# Fitting a nanobody to a charged helical surface

How does a binder grip a surface where greasy side chains lie among charged ones? Covering the greasy patches can favor binding, but a charge that loses its water needs a new partner. That is the problem on this plasmid stabilization protein from Verrucomicrobiaceae, where the site is mostly helical with a short stretch of strand.

Target sequence (possibly one domain of the protein): MTVHVLRSAHEDILKAARFYEKQEKGLGERVIAFLETEVMKLGETAGIHPVHRGFYRAVVQGAFPYYLIYYTVDSKGVHVRAILDHRRNPSKIRRRLRDV

Starting nanobody: QVQLQESGGGLVQAGGSLRLSCAASGSISSLNSMTWYRQAPGKQREWVATMLGRLIKSYASSVEGRFTLSRDNAKNTVYLQMNSLKPEDTAVYYCNLRDDDDDYWGQGTQVTVSS

Here is the predicted structure of the unmutated complex.
């Protein structure tokens, strides 16, 4: 399947990268590469994840295991709507998902 | 100091194609994103497409399926291939580079699609 990433999810990745870059030079680039790989895997695994509040939700595993990828699937492919740190306040996550 | 130069605009008939380029010069971090915006006369600037890294591309619904982003890292250049152009695509197209906390803009390139 083709993977489409909404602008809001692009901003989520960039925000994550900036956060880690402040902790260690070069770590932001590693986070971008890691999240790109996880997002692109959805082209093969789309639809296997549990549904939460109307979105498929993939729990990211590996080097940066704190992110949830929220996505939908239609005839044009996979649409990544948000990539959120699952340690955030659940009400902030719910609010964000209303807007995507 | 980063400078952006757009090119590839012009006049084309509806159904035609153009390829826009945005070339960046200067010192650029790897945490950048490259975005195309457009602005038609009397309208607000509109997001068109964004490229993050090598693989992640996002498009406005009005251009999805017709416009395609690509990147040449050796030239620090992002391309916007515009196919099946419509009169509504007529605008000045601006390239934006977001590099950490810095935000850079080109001067724009005119795209005119005649019916």

Every structure and outcome here comes from a prediction model, so the effects on binding are informed guesses, with nothing measured. Each candidate makes one replacement in the running best, initially the starting nanobody. Residues are numbered sequentially along each chain, without an antibody numbering scheme.

## 1. What happens if Ser30 loses its side chain?

S30G changes a serine in the binder's first loop, CDR1, that rests against the target's Glu29 and hydrogen-bonds to it.

Result: The prediction is essentially unchanged, and the starting design stays. Glycine only grazes the target's Glu29 and Ile32, suggesting that the lost bond is worth little.

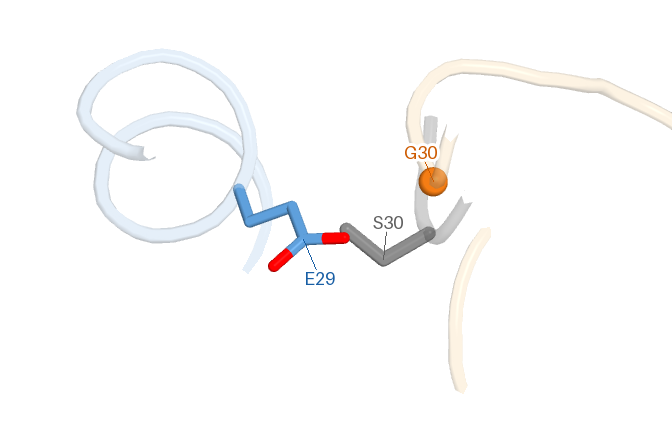
S30G beside Glu29, with the old side chain gray, the new one orange and target residues blue. These views use one predicted model apiece and draw its polar contacts as dashes; the text follows the consensus of the predictions, so the two can differ.

## 2. Does a methyl group matter at position 50?

T50S trims a CDR2 threonine that lies against the target's His10.

Result: The candidate comes out far ahead in the prediction and becomes the running best. Serine still touches His10, which gains a hydrogen bond from the binder's Ser33 and loses contact with its Ile56 and Ser58. The binder's Leu52 and Ile56 also reach the target's Leu14 and Ile13, respectively. Removing the methyl probably lets the histidine and its neighbors settle together.

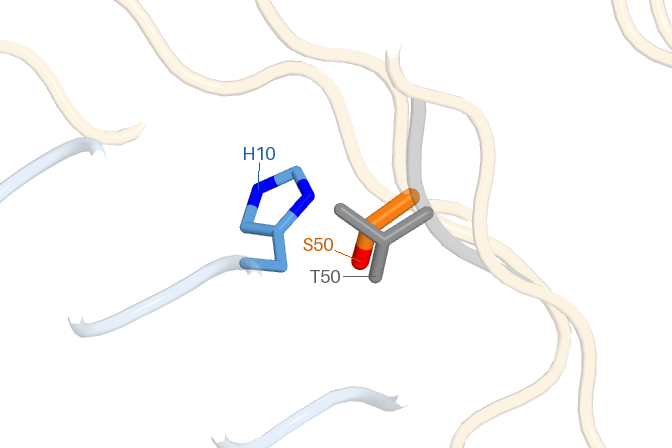
T50S with the target's His10.

## 3. How does proline fare at position 52?

L52P replaces a CDR2 leucine that covers the target's Ile13 and Leu14.

Result: It ranks far worse, and the model cannot place the binder reliably. Proline may both sacrifice hydrophobic contact and distort the backbone.

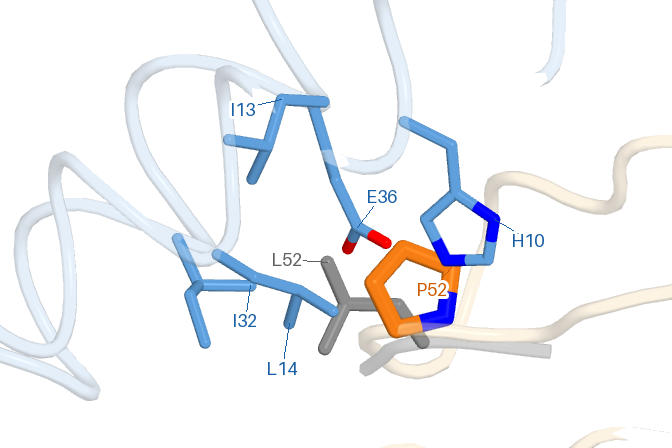
L52P among the target's His10, Ile13, Leu14, Ile32 and Glu36.

## 4. What does an aromatic ring do at position 54?

R54Y replaces a CDR2 arginine whose backbone hydrogen-bonds to the target's Glu36.

Result: This is a far poorer predicted binder. The backbone bond survives, so the contacts leave the drop unexplained. Losing a positive charge near an acidic surface is one possibility.

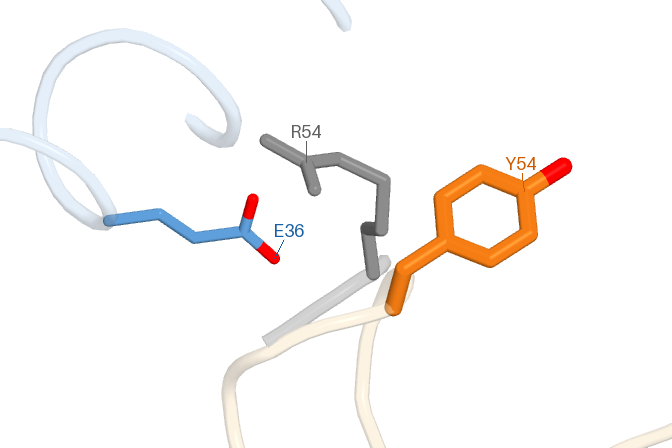
R54Y with the target's Glu36.

## 5. How does arginine fare in place of Gly53?

G53R adds a long, charged side chain where CDR2 only brushes the target's Ile32 and Glu36.

Result: The candidate falls behind in the prediction, even though arginine forms salt bridges with the target's Glu29 and Glu36 and lies against Ile32. Perhaps these do not repay the cost of immobilizing a long side chain and stripping away its water.

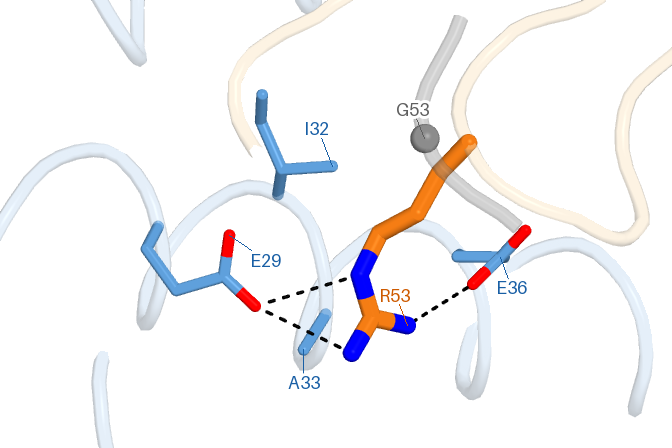
G53R with the target's Glu29, Ile32, Ala33 and Glu36.

## 6. What if the backbone at position 54 is constrained?

R54P puts proline in place of the arginine whose backbone bonds to the target's Glu36.

Result: It ranks worse. Proline has no amide hydrogen to donate and simply rests against Glu36, which gains a backbone bond from the binder's Ile56. Both the lost bond and the lost charge could contribute.

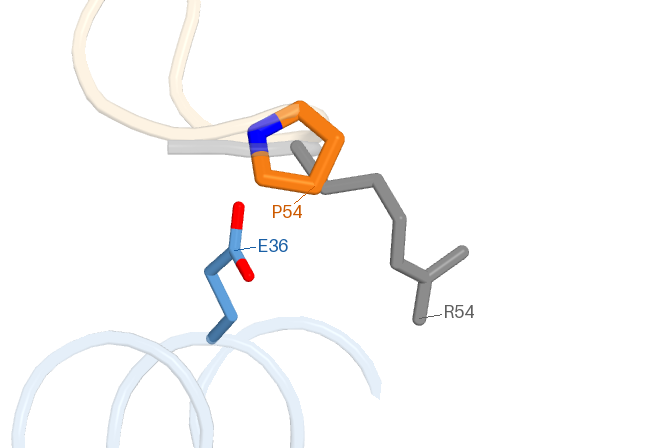
R54P beside the target's Glu36.

## 7. Is a flexible, neutral chain equivalent to Arg54?

R54M keeps a long side chain at this backbone contact with the target's Glu36.

Result: Methionine is a poorer predicted binder, with the backbone bond intact. All three substitutes remove the positive charge, so a general attraction to the nearby glutamates is a plausible explanation, although Arg54 shows no salt bridge.

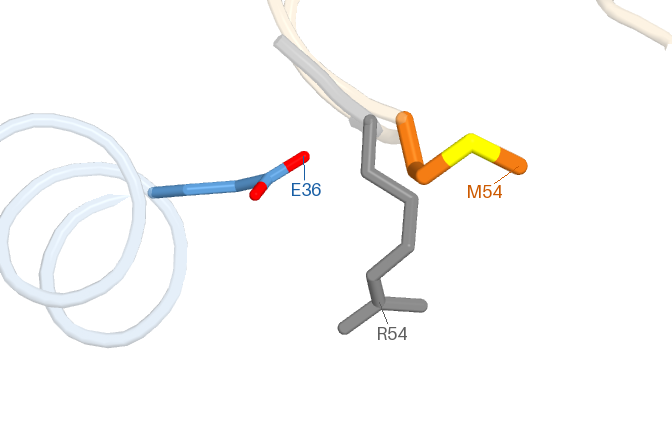
R54M next to the target's Glu36.

## 8. What does proline do at position 50?

S50P replaces the binder's serine that touches the target's His10.

Result: The candidate lands far behind in the prediction, with no dependable binding arrangement. Proline's ring may crowd this spot or disturb the binder's backbone.

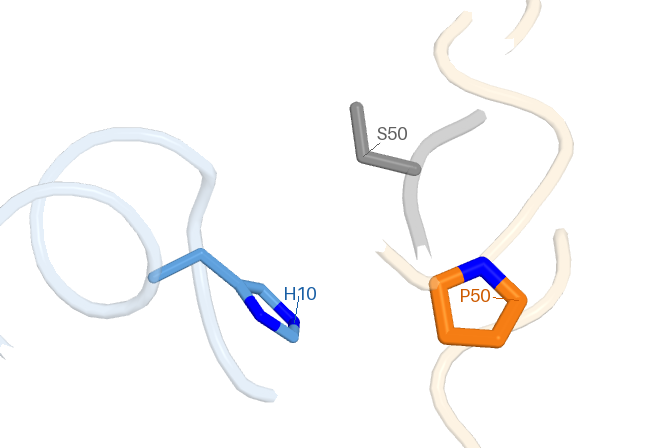
S50P with the target's His10.

## 9. How does a longer polar residue fare at position 58?

S58Q lengthens a CDR2 serine that hydrogen-bonds to the backbone of the target's Val5.

Result: It ranks far worse. Glutamine keeps that bond and leans on the target's His4 and Val5, but the binder's Trp47, Ser50 and Ile56 lose their respective contacts with Arg7, His10 and Ile13. The binder's Arg98 also nears the like-charged Arg7. The extra length seems to shift the whole fit.

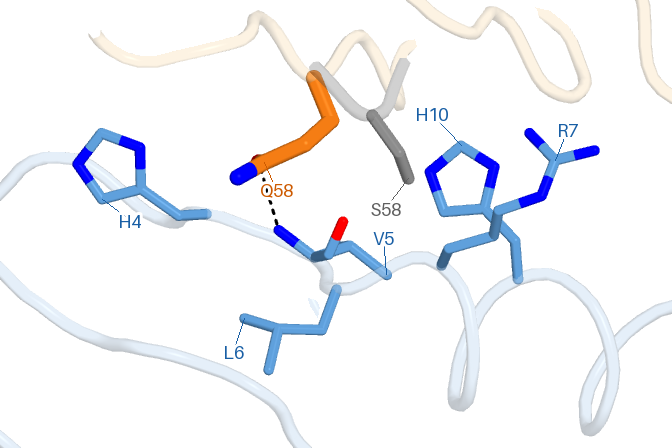
S58Q alongside the target's His4, Val5, Leu6, Arg7 and His10.

## 10. What does a shorter hydrophobic residue do at position 31?

L31V shortens a CDR1 leucine that touches the target's Glu21, Gly28 and Glu29.

Result: Valine is a better predicted binder and is carried forward. It keeps the target's Glu21 and Gly28, leaves Glu29, and adds Ala17, Arg18 and Ile32. Its compact shape probably nestles better between the helices.

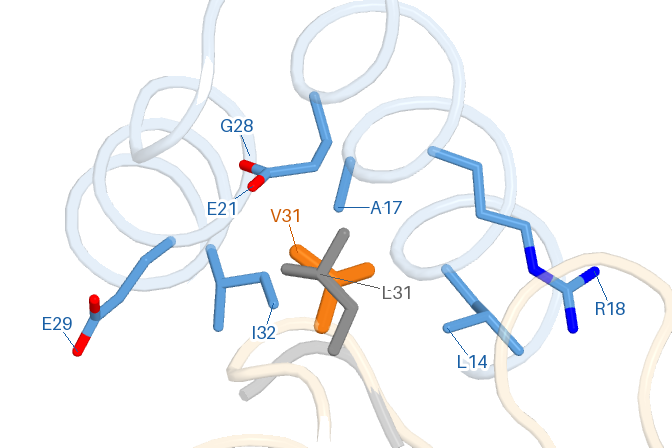
L31V among the target's Leu14, Ala17, Arg18, Glu21, Gly28, Glu29 and Ile32.

## 11. How does an acid fare at position 58?

S58D puts a negative charge on the binder where serine bonds to the backbone of the target's Val5.

Result: The prediction puts it far behind. Aspartate loses the bond and hardly reaches the target's strand, and a new salt bridge from the binder's Asp100 to the target's Arg18 does not compensate. Together with glutamine, this suggests that the position needs a small, neutral hydrogen-bonding group.

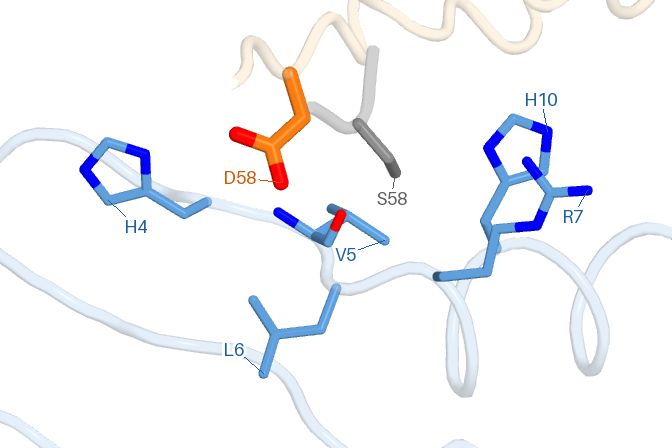
S58D near the target's His4, Val5, Leu6, Arg7 and His10.

## 12. What happens when Leu55 becomes charged?

L55K replaces a CDR2 leucine that touches the target's Glu36 and Met40 and bonds to Glu36 through its backbone.

Result: The two rank about level, so leucine stays. Lysine keeps the Glu36 contacts but loses Met40, which may be dispensable or offset by the added positive charge.

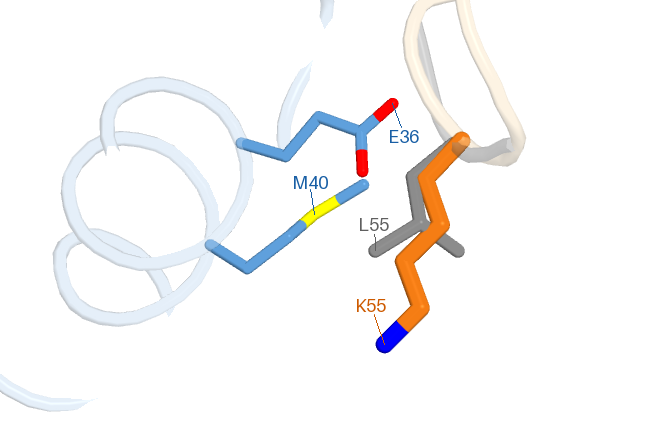
L55K with the target's Glu36 and Met40.

## 13. What is the hydroxyl of Ser33 worth?

S33A changes a CDR1 serine that hydrogen-bonds to the target's His10 and touches Leu14.

Result: Alanine ranks worse and makes only glancing contact with either residue. The binder's Ser50 takes over bonding to His10, but this appears to be an incomplete substitute.

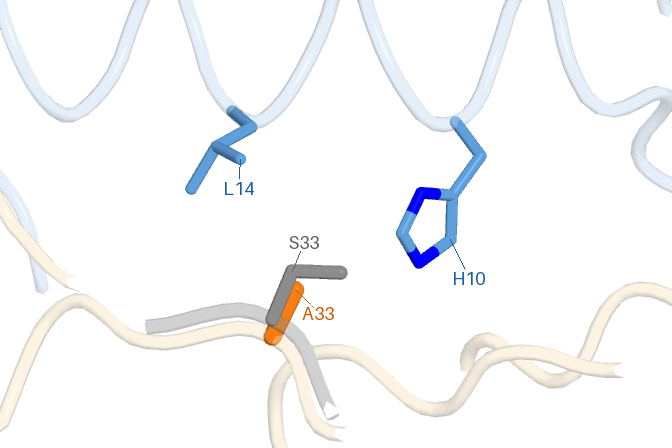
S33A facing the target's His10 and Leu14.

## 14. What does a long nonpolar chain do at position 30?

S30M replaces the binder's serine that, in the running best, simply rests on the target's Glu29.

Result: The prediction hardly moves, and serine stays. Methionine touches the same glutamate and apparently finds nothing more to grip.

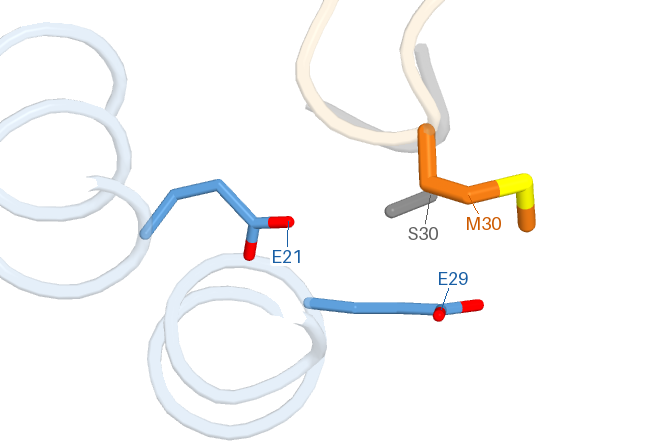
S30M near the target's Glu21 and Glu29.

## 15. What happens when Asp100 turns hydrophobic?

D100V replaces a CDR3 aspartate whose backbone hydrogen-bonds to the target's Arg18.

Result: This candidate comes out ahead in the prediction and takes over as the running best. Valine keeps the bond and lies against the target's Glu21 and Lys22. The binder's Asp99 adds a backbone bond to Arg18, while its Arg98 moves clear of that like charge and touches the target's Leu14. Valine likely suits the hydrocarbon stems of Glu21 and Lys22, and it removes a negative charge near Glu21.

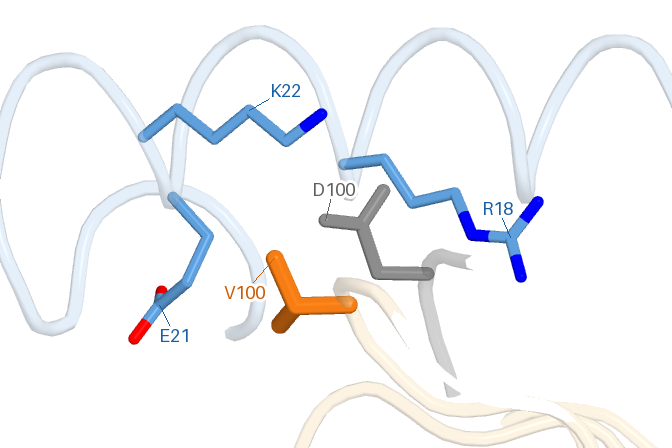
D100V with the target's Arg18, Glu21 and Lys22.

## 16. Does branching matter at position 30?

S30I replaces the binder's serine, which now both touches and hydrogen-bonds to the target's Glu29.

Result: It ranks much the same and is not kept. Isoleucine touches Glu29 without bonding, and the binder's Tyr37 loses a hydrogen bond to the target's Arg7. Position 30 seems largely indifferent to its side chain.

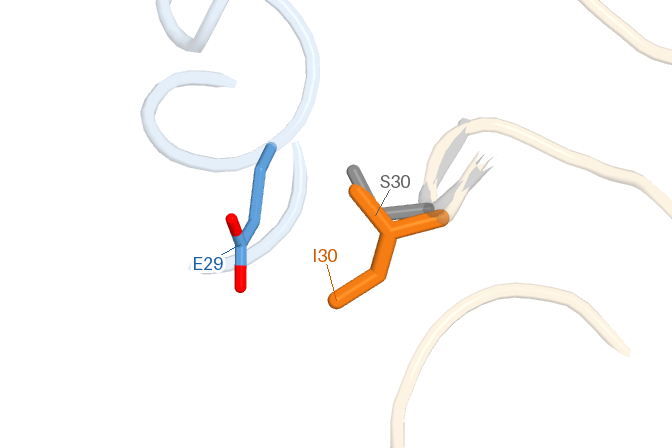
S30I beside the target's Glu29.

## 17. How does a small polar residue fare at position 53?

G53S adds a short side chain to the CDR2 glycine that skims the target's Ile32 and Glu36.

Result: Neither design pulls ahead in the prediction, so glycine stays. Serine hydrogen-bonds to Glu36 while the binder's Arg54 loses its backbone bond there, probably an even trade.

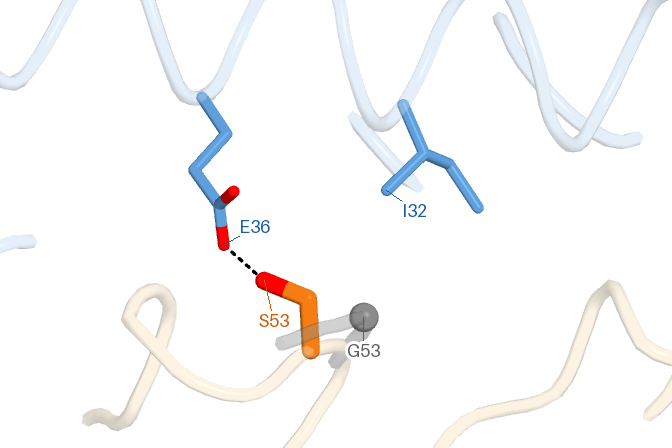
G53S with the target's Ile32 and Glu36.

## What this target wants

The best design is candidate 15, which carries T50S, L31V and D100V. It ranks far better than the start, and the model is confident in its interface.

Final nanobody: QVQLQESGGGLVQAGGSLRLSCAASGSISSVNSMTWYRQAPGKQREWVASMLGRLIKSYASSVEGRFTLSRDNAKNTVYLQMNSLKPEDTAVYYCNLRDVDDDYWGQGTQVTVSS

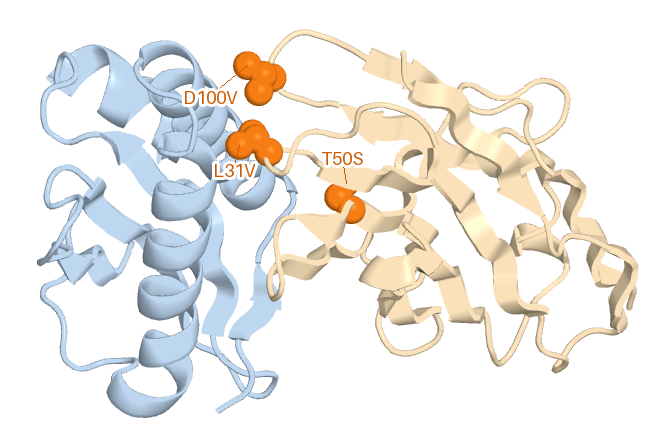
The final complex, with the target pale blue, the binder pale orange and side chains that differ from the start shown as orange spheres.

The predictions favor small hydroxyl side chains on the binder: Ser33 and Ser50 around the target's His10, and Ser58 at the backbone of its Val5. They favor compact hydrophobic residues along the helices, with the binder's Val31 against Ala17 and Ile32 and its Val100 against Glu21 and Lys22. The binder's Leu52 covers the target's Ile13 and Leu14, though only proline was tried in its place.

Near the target's Glu36, the predictions favor keeping arginine at binder position 54 and glycine or serine at 53. Binder positions 30 and 55 tolerate the replacements tried. The final model also pairs the binder's Arg98 and Asp101 with the target's Glu11 and Lys22, and sets framework Tyr37 and Trp47 against Arg7, but these binder positions were never varied.

The predictions disfavor proline at binder positions 50, 52 and 54, a longer or acidic residue at 58, arginine at 53, and losing the hydroxyl at 33. On this surface, they appear to reward a close fit more than extra salt bridges.